Mutating a minibinder against an Rrf2 family transcriptional regulator

The target is an Rrf2 family transcriptional regulator from Planctomycetota.

Target sequence: MRLSAKAQYACVAMVDLACRAGDTKPIQLKHIADKHGISQRFLVQILLQLKGAGLVDSTRGATGGYLLAKSPKLISLADIVHAIDQLPPPAPSALSGLYSAPLIHVVSEALQDAQDREQRRLAEITLDELVRQTHQCSEISYQI

Starting binder sequence: HSEAYYYRELERADDEMFAALRRNRRKAARAGSGASARERRRLRRELERIEDRGMARIERIEERLERVRQ

Predicted complex (target, then binder):
């Protein structure tokens, strides 16, 4: 299972926000957008979806900063992906009609199980855990 | 078209947009901090075009996929 480009940019932006959760001021959108090679306008579209899902808040109007709406311990990668990619995942098999039902059923169940495990794994990974794994969190604030 | 067709089209559209974004970022990196204002503006407009066209294409595929899944 692969994540959309938009969902991947959302995950990275959320980690950036989580790394700055202790700062006294919200992070500037230009710095996040430039860092990740996307436009500010595209980043705002992403952040508005995340805000609609209750994952971020704005503090100073449309041109102001953004910050997490919840503790990084309460936000998973699955929460972010769901906020951005709202379509249900595809059925694992597209080979219906050409093969015997038992063979197709066995393969389809195995592929569905793999897909379900991926979703559960994403739900286990919190922003707090990712921030701890990035031993460079304090360095991020002075490299932008 | 089938559900499977639209899922493949969605993956292709996303891959193409992502690849184009990476190419634009490489161009910006090669130009560096010494790039002229004209060149920076050109790369920014290209970036926005990639995003707009890519997301519009993806949205159309998603709409068709949703209709097929119903």
């Amino acid at each position: 299972m692969r994540l959309s480009a938009k969902a991947q940019y959302a995950c990275v932006a959320m980690v950036d926000l989580a790394c700055r959760a202790g700062d006294t001021k919200p992070i500037q959108l230009k710095h996040i957008a430039d860092k990740h090679g996307i436009s500010q306008r595209f980043l705002v579209q992403i952040l508005l979806q995340l805000k609609g899902a209750g994952l971020v808040d704005s503090t100073r109007g449309a041109t102001g900063g953004y910050l997490l709406a919840k503790s990084p311990k309460l936000i998973s990668l699955a929460d972010i992906v769901h906020a951005i990619d709202q379509l249900p995942p595809p059925a694992p098999s597209a080979l219906s009609g050409l093969y015997s039902a038992p063979l197709i059923h066995v393969v389809s169940e195995a592929l569905q199980d793999a897909q379900d495990r991926e979703q559960r794994r994403l739900a286990e990974i919190t922003l707090d855990e990712l921030v701890r794994q990035t031993h460079q969190c304090s360095e991020i604030s002075y490299q932008i | 078209h089938s559900e499977a067709y639209y899922y493949r089209e969605l993956e292709r559209a996303d891959d193409e947009m992502f690849a184009a974004l990476r190419r634009n970022r490489r161009k910006a990196a090669r130009a560096g901090s010494g790039a002229s204002a004209r060149e920076r503006r050109r790369l920014r407009r290209e970036l926005e075009r990639i995003e707009d066209r890519g997301m519009a294409r993806i949205e159309r595929i998603e709409e068709r996929l949703e209709r097929v899944r119903q």

Every structure and outcome here comes from computing and comparing predicted interfaces, and none is measured.

(1) F18M/E51D changes both binder helices. F18, on helix 1, rests against target A5, Q8 and Y9, while E51, on helix 2, hydrogen-bonds to target S39 and touches F42. Once assessed, the variant is predicted to fall far short of the starting sequence, which remains the working design. No reliable bound arrangement emerges. Losing the aromatic ring or shortening the acid could each be responsible.

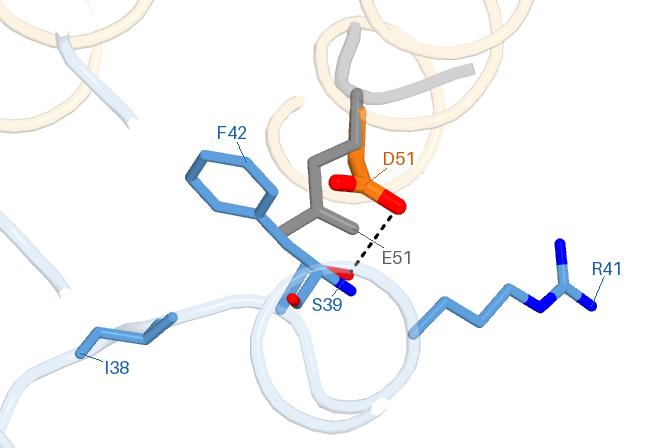
E51D near target I38, S39, R41 and F42, with the old side chain gray, the new one orange and target residues blue. Here and below, any dashes link polar atoms that lie close in one sampled model; the text goes by what most predictions agree on, which may be fewer bonds.

(2) Y7F/D14N removes a hydroxyl and a charge from helix 1. Y7 hydrogen-bonds to the backbone of target P88 and touches P90; D14 forms a salt bridge with target R2, touches S4 and bonds to the A5 backbone. The pair is predicted to strongly disfavor complex formation. The binder cannot be placed with confidence, suggesting that at least one of these polar groups matters.

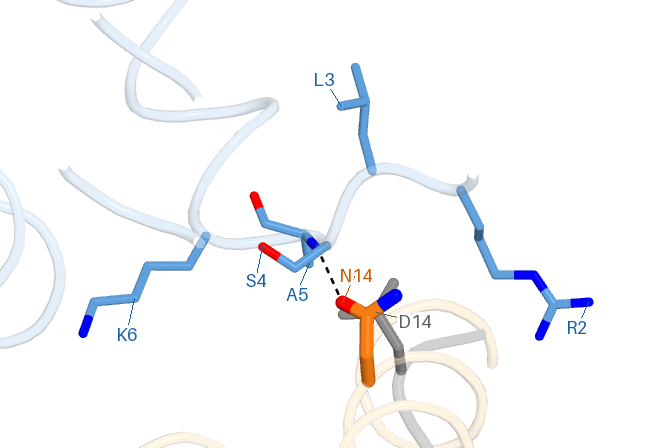
D14N beside target R2, L3, S4, A5 and K6.

(3) E3D/E48Q alters two peripheral glutamates: E3 has no lasting target contact, and E48 only grazes target S39 and R41. The prediction flags a possible large loss of affinity. The variant has no dependable placement, a result that the sparse original contacts do not explain.

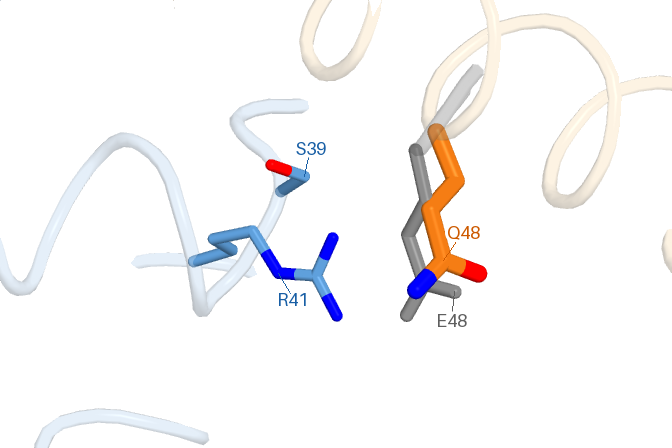
E48Q with target S39 and R41.

(4) E62D shortens a helix 2 side chain that lies against target L87. One would expect this variant to bind far more weakly than the working design. Its position on the target is uncertain. Because aspartate keeps the charge, the likelier causes are its shorter reach or its lower tendency to form a helix.

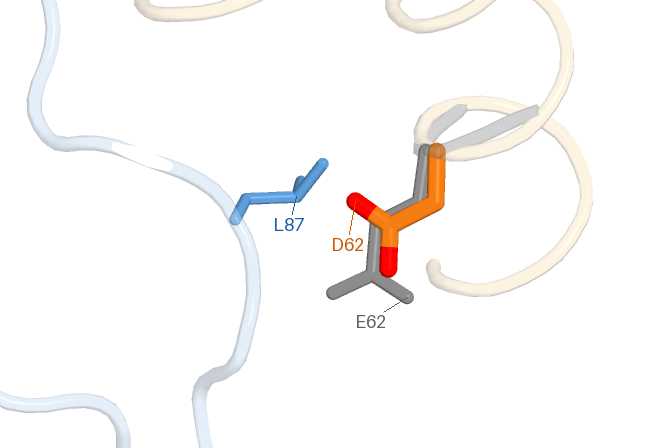
E62D overlaid on the earlier design's pose, next to target L87.

(5) E51W puts a bulky indole in place of the glutamate that touches target F42 and bonds to both the side chain and backbone of S39. In the prediction, this binder badly underperforms the working design. No convincing complex appears, perhaps because tryptophan is too large for the site and cannot accept the same hydrogen bonds.

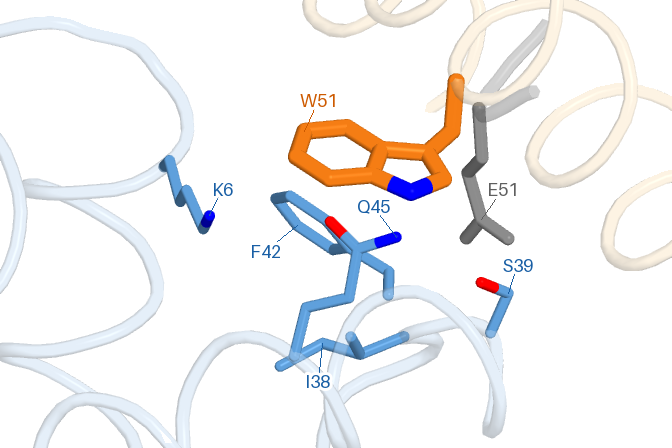
E51W among target K6, I38, S39, F42 and Q45.

(6) E51G removes that same side chain, the one facing target S39 and F42. The mutation is computed to work heavily against complex formation, and the binding geometry is again unresolved. Glycine offers no side-chain contacts and tends to loosen helices, and either effect could contribute.

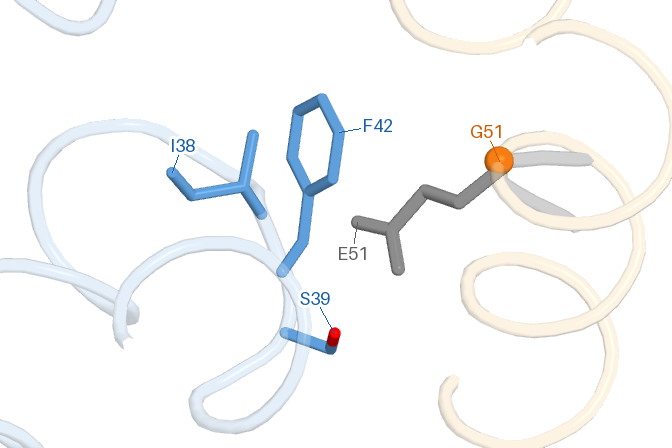
E51G superimposed on the earlier design's pose, with target I38, S39 and F42.

(7) E51Q keeps the length of the residue contacting target S39 and F42 but turns its acid into an amide. The prediction signals a possible affinity gain, and this becomes the working design. The binder shifts, with Q51 hydrogen-bonding to target Y9 and the backbones of G37 and S39 while resting against I38 and F42. Binder M17 gains target A5, binder F18 leaves target Y9, and binder Y7 trades its earlier contacts for packing against target L87 and P88. An amide can donate hydrogen bonds as well as accept them, which probably suits this stretch of backbone, provided the side chain is long enough.

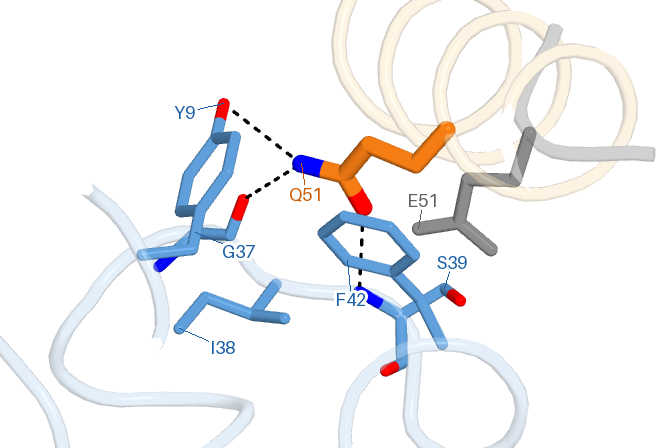
E51Q among target Y9, G37, I38, S39 and F42.

(8) E48H replaces a glutamate that now leans on target S39. Tighter binding is expected than for the working design, so the mutation is carried forward with E51Q. H48 still touches target S39. Binder E59 gains contact with target Q45, while binder R44 loses its contacts with target A33 and G37. The imidazole may fit this edge better than a carboxylate, though the contacts give no clear reason.

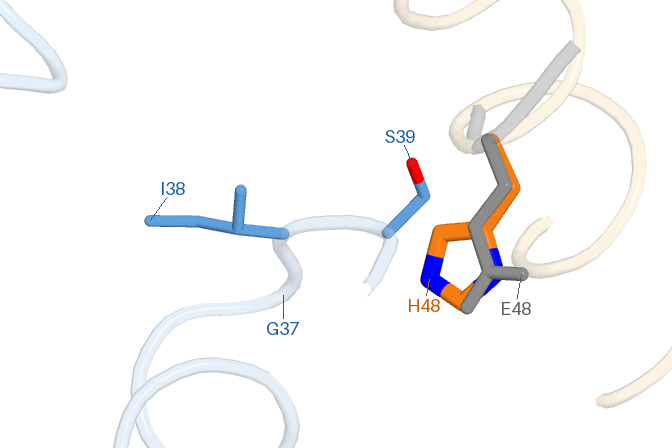
E48H beside target G37, I38 and S39.

(9) M17W enlarges a helix 1 residue that sits against target A5 and F42. On assessment, its predicted performance is far below the working design's. W17 touches the same two residues; binder Y7 gains a hydrogen bond to the target L87 backbone, and binder L47 loses target G37. These modest changes hardly explain the drop, although a rigid indole may fit less comfortably than flexible methionine.

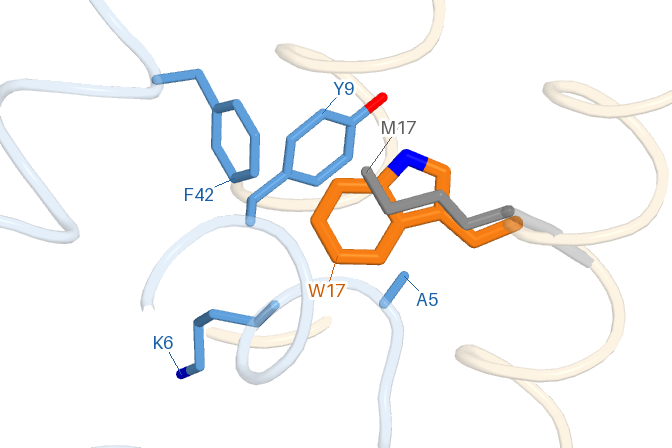
M17W with target A5, K6, Y9 and F42.

(10) Y7V/F18V swaps two aromatic residues for valine. In the working design, Y7 lies along target Q86, L87 and P88, and F18 covers target R2, S4, A5 and Q8. As modelled, the pair likely makes complex formation much less favorable. V7 holds no stable contact, V18 merely brushes target A5, and binder M17 loses that alanine. Valine seems too short to replace the rings, but the two effects cannot be separated.

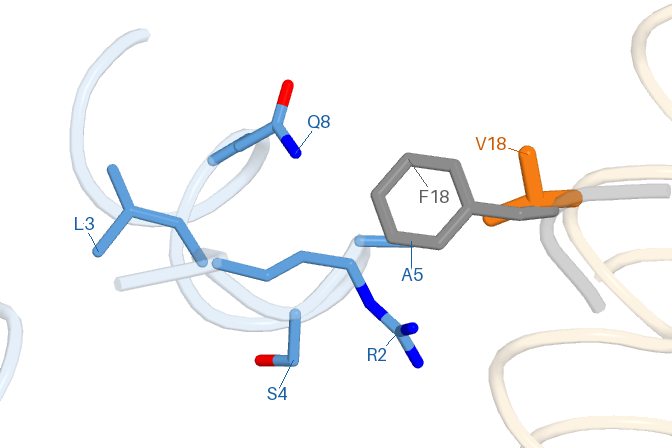
F18V near target R2, L3, S4, A5 and Q8.

(11) Y7R puts a flexible, positively charged chain where tyrosine meets target Q86, L87 and P88. The computed result warns of a possible steep fall in affinity. R7 retains only target P88, and binder E62 and R69 both lose target Q86. The tyrosine ring plausibly helps hold this loop where helix 2 can also reach it.

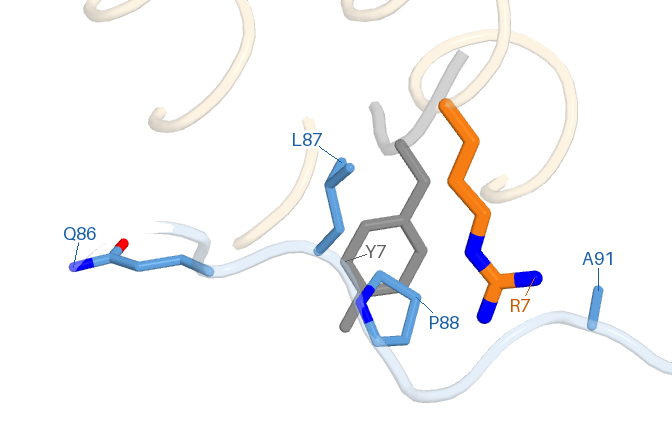
Y7R alongside target Q86, L87, P88 and A91.

(12) Y7I/Q51S changes both the tyrosine on that target loop and the glutamine bonded to target Y9, G37 and S39. One would expect much weaker binding than with the working design. No trustworthy complex is obtained. Serine probably cannot span glutamine's partners and isoleucine lacks the ring, but neither can be blamed alone.

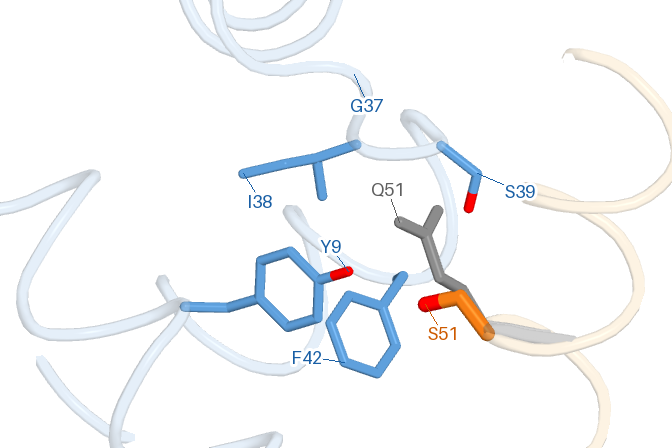
Q51S laid over the earlier design's pose, with target Y9, G37, I38, S39 and F42.

(13) D14F/L47Y introduces two aromatic rings. D14 pairs with target R2 and contacts S4 and the A5 backbone, while L47 touches target G37. The assessed binder is predicted to trail the working design by a wide margin, and it finds no well-defined placement. Losing the aspartate's polar bonds is a plausible cause, though L47Y may contribute.

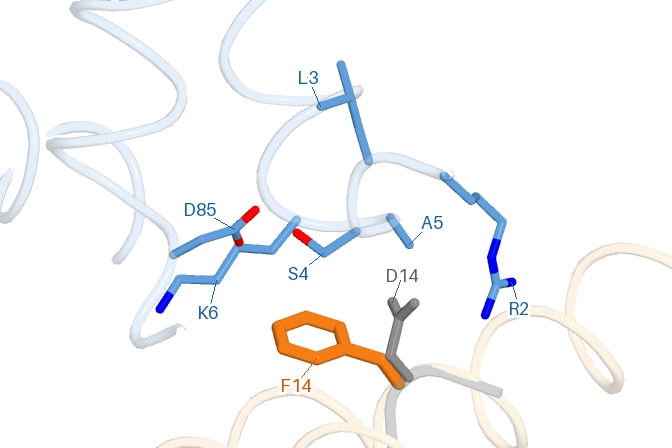
D14F overlaid on the earlier design's pose, near target R2 through K6 and D85.

(14) D14Y changes only the aspartate that engages target R2, S4 and A5. The prediction is that it greatly hinders complex formation, with no credible bound geometry. Every variant replacing D14 has fared similarly, suggesting that the site needs a compact acid able to pair with arginine and accept a backbone hydrogen bond.

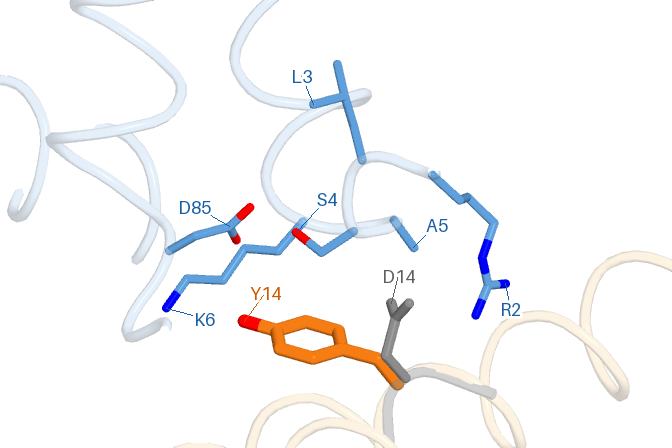
D14Y placed on the earlier design's pose, near target R2 through K6 and D85.

(15) A56D/E59L adds one acid to helix 2 and removes another. A56 has no persistent target contact, and E59 touches target Q45. A possible gain in predicted affinity is flagged, and both mutations join the working design. D56 forms a salt bridge with target R41, L59 keeps the contact with target Q45, and binder E62 gains a hydrogen bond to target Q49. The new charge pair is an attractive explanation, but leucine's nonpolar surface and preference for helices could matter too.

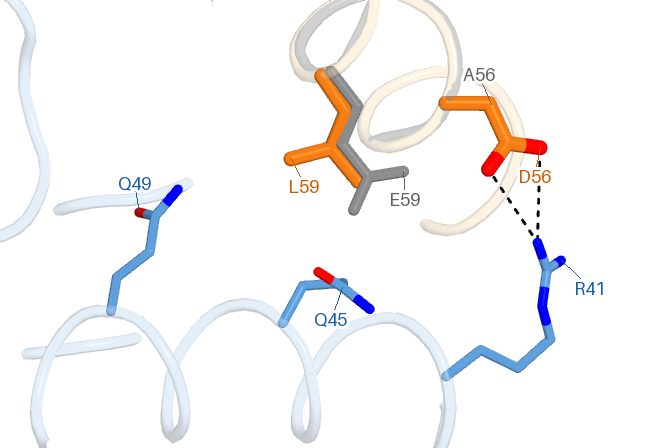
A56D/E59L with target R41, Q45 and Q49.

(16) H48L makes the residue resting on target S39 purely nonpolar. The variant is expected to bind more weakly than the working design, so histidine stays. L48 still touches target S39, but binder Q51 loses its hydrogen bond to target Y9, and binder Y7 and L10 lose target Q86. Position 48 may therefore influence how the whole binder sits.

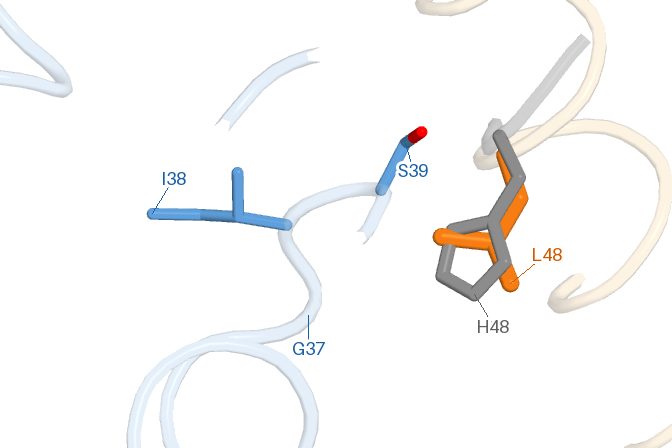
H48L next to target G37, I38 and S39.

(17) M55F replaces a helix 2 methionine nestled among target K6, F42 and Q45. The modelled binder performs far worse than the working design. F55 keeps target F42 and Q45 but loses K6. Also gone are binder D52's salt bridge to target R41, binder L59's contact with target Q45 and binder E62's bond to target Q49. The stiff ring probably nudges its neighbors out of position.

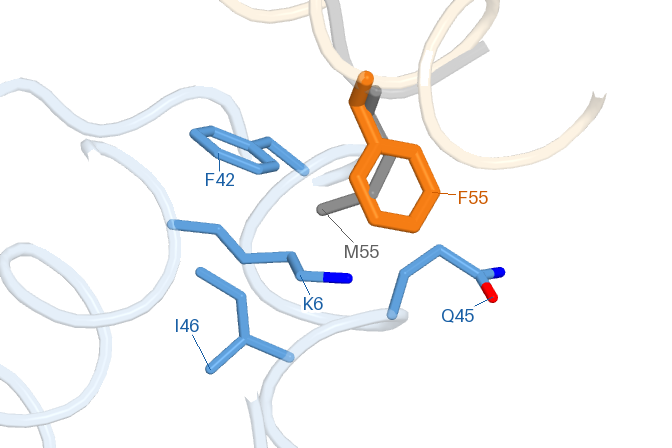
M55F among target K6, F42, Q45 and I46.

(18) L10I/E62D alters two residues that touch target Q86; E62 also forms a salt bridge with target K6 and a hydrogen bond with Q49. The pair likely disfavors the modelled complex and is not kept. I10 makes no sustained contact, D62 scarcely reaches target K6, and binder L65 loses target Q86. As in variant 4, glutamate's length appears useful, although L10I may share the blame here.

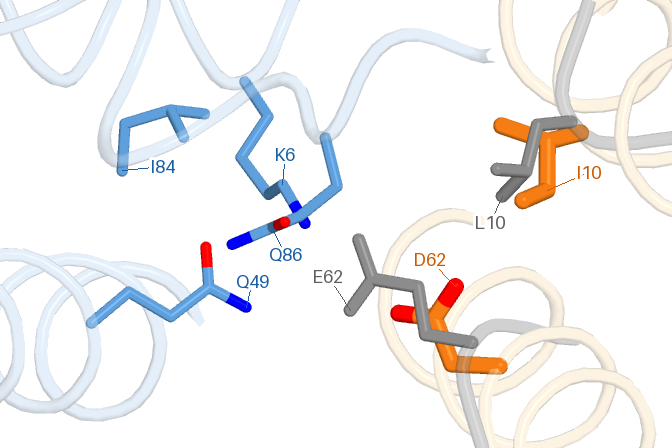
L10I/E62D with target K6, Q49, I84 and Q86.

(19) R8A trims a helix 1 arginine that has no regular contact with the target. One would expect this variant to bind about as tightly as the working design, which stays unchanged. A8 makes no lasting contact either, so this side chain probably contributes little to the interface.

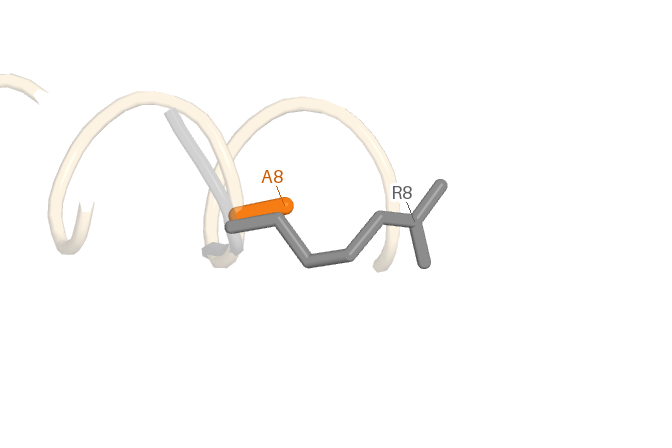
R8A, with no target residue near enough to be drawn.

The best design overall is variant 15, which carries E48H/E51Q/A56D/E59L. It is predicted to be far better than the starting binder, and its interface is modelled with confidence.

Final binder sequence: HSEAYYYRELERADDEMFAALRRNRRKAARAGSGASARERRRLRRELHRIQDRGMDRILRIEERLERVRQ

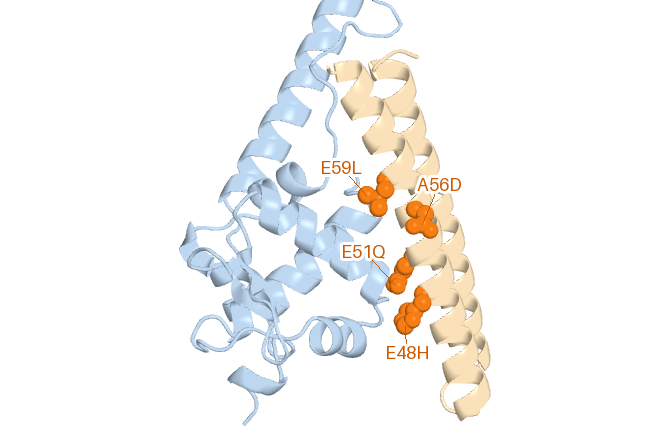
The whole final complex, with the target pale blue, the binder pale orange and the side chains that differ from the start as orange spheres.

On binder helix 1, the predictions favor a short acid at position 14, which joins D15 in pairing with target R2. They favor tyrosine at 7 along the target loop from Q86 to P89, and flexible methionine at 17 against target A5 and F42. Binder F18 and L10 add packing that seems worth keeping, although neither is mutated alone.

On helix 2, they favor glutamine at 51 for hydrogen bonds to target Y9, G37 and S39, histidine at 48 beside target S39, and methionine at 55 among target K6, F42 and Q45. Acids at 52 and 56 meet target R41, and leucine at 59 lies against target Q45, with the evidence for D56 and L59 applying only to the pair. A full-length glutamate at 62 reaches target K6, Q49 and Q86.

The predictions argue against bulky aromatics at binder positions 14, 17, 51 and 55, shorter side chains at 51 and 62, arginine at 7 and leucine at 48. Overall, they favor acids that reach the target's basic residues, an amide facing its exposed backbone, and adaptable nonpolar side chains in between.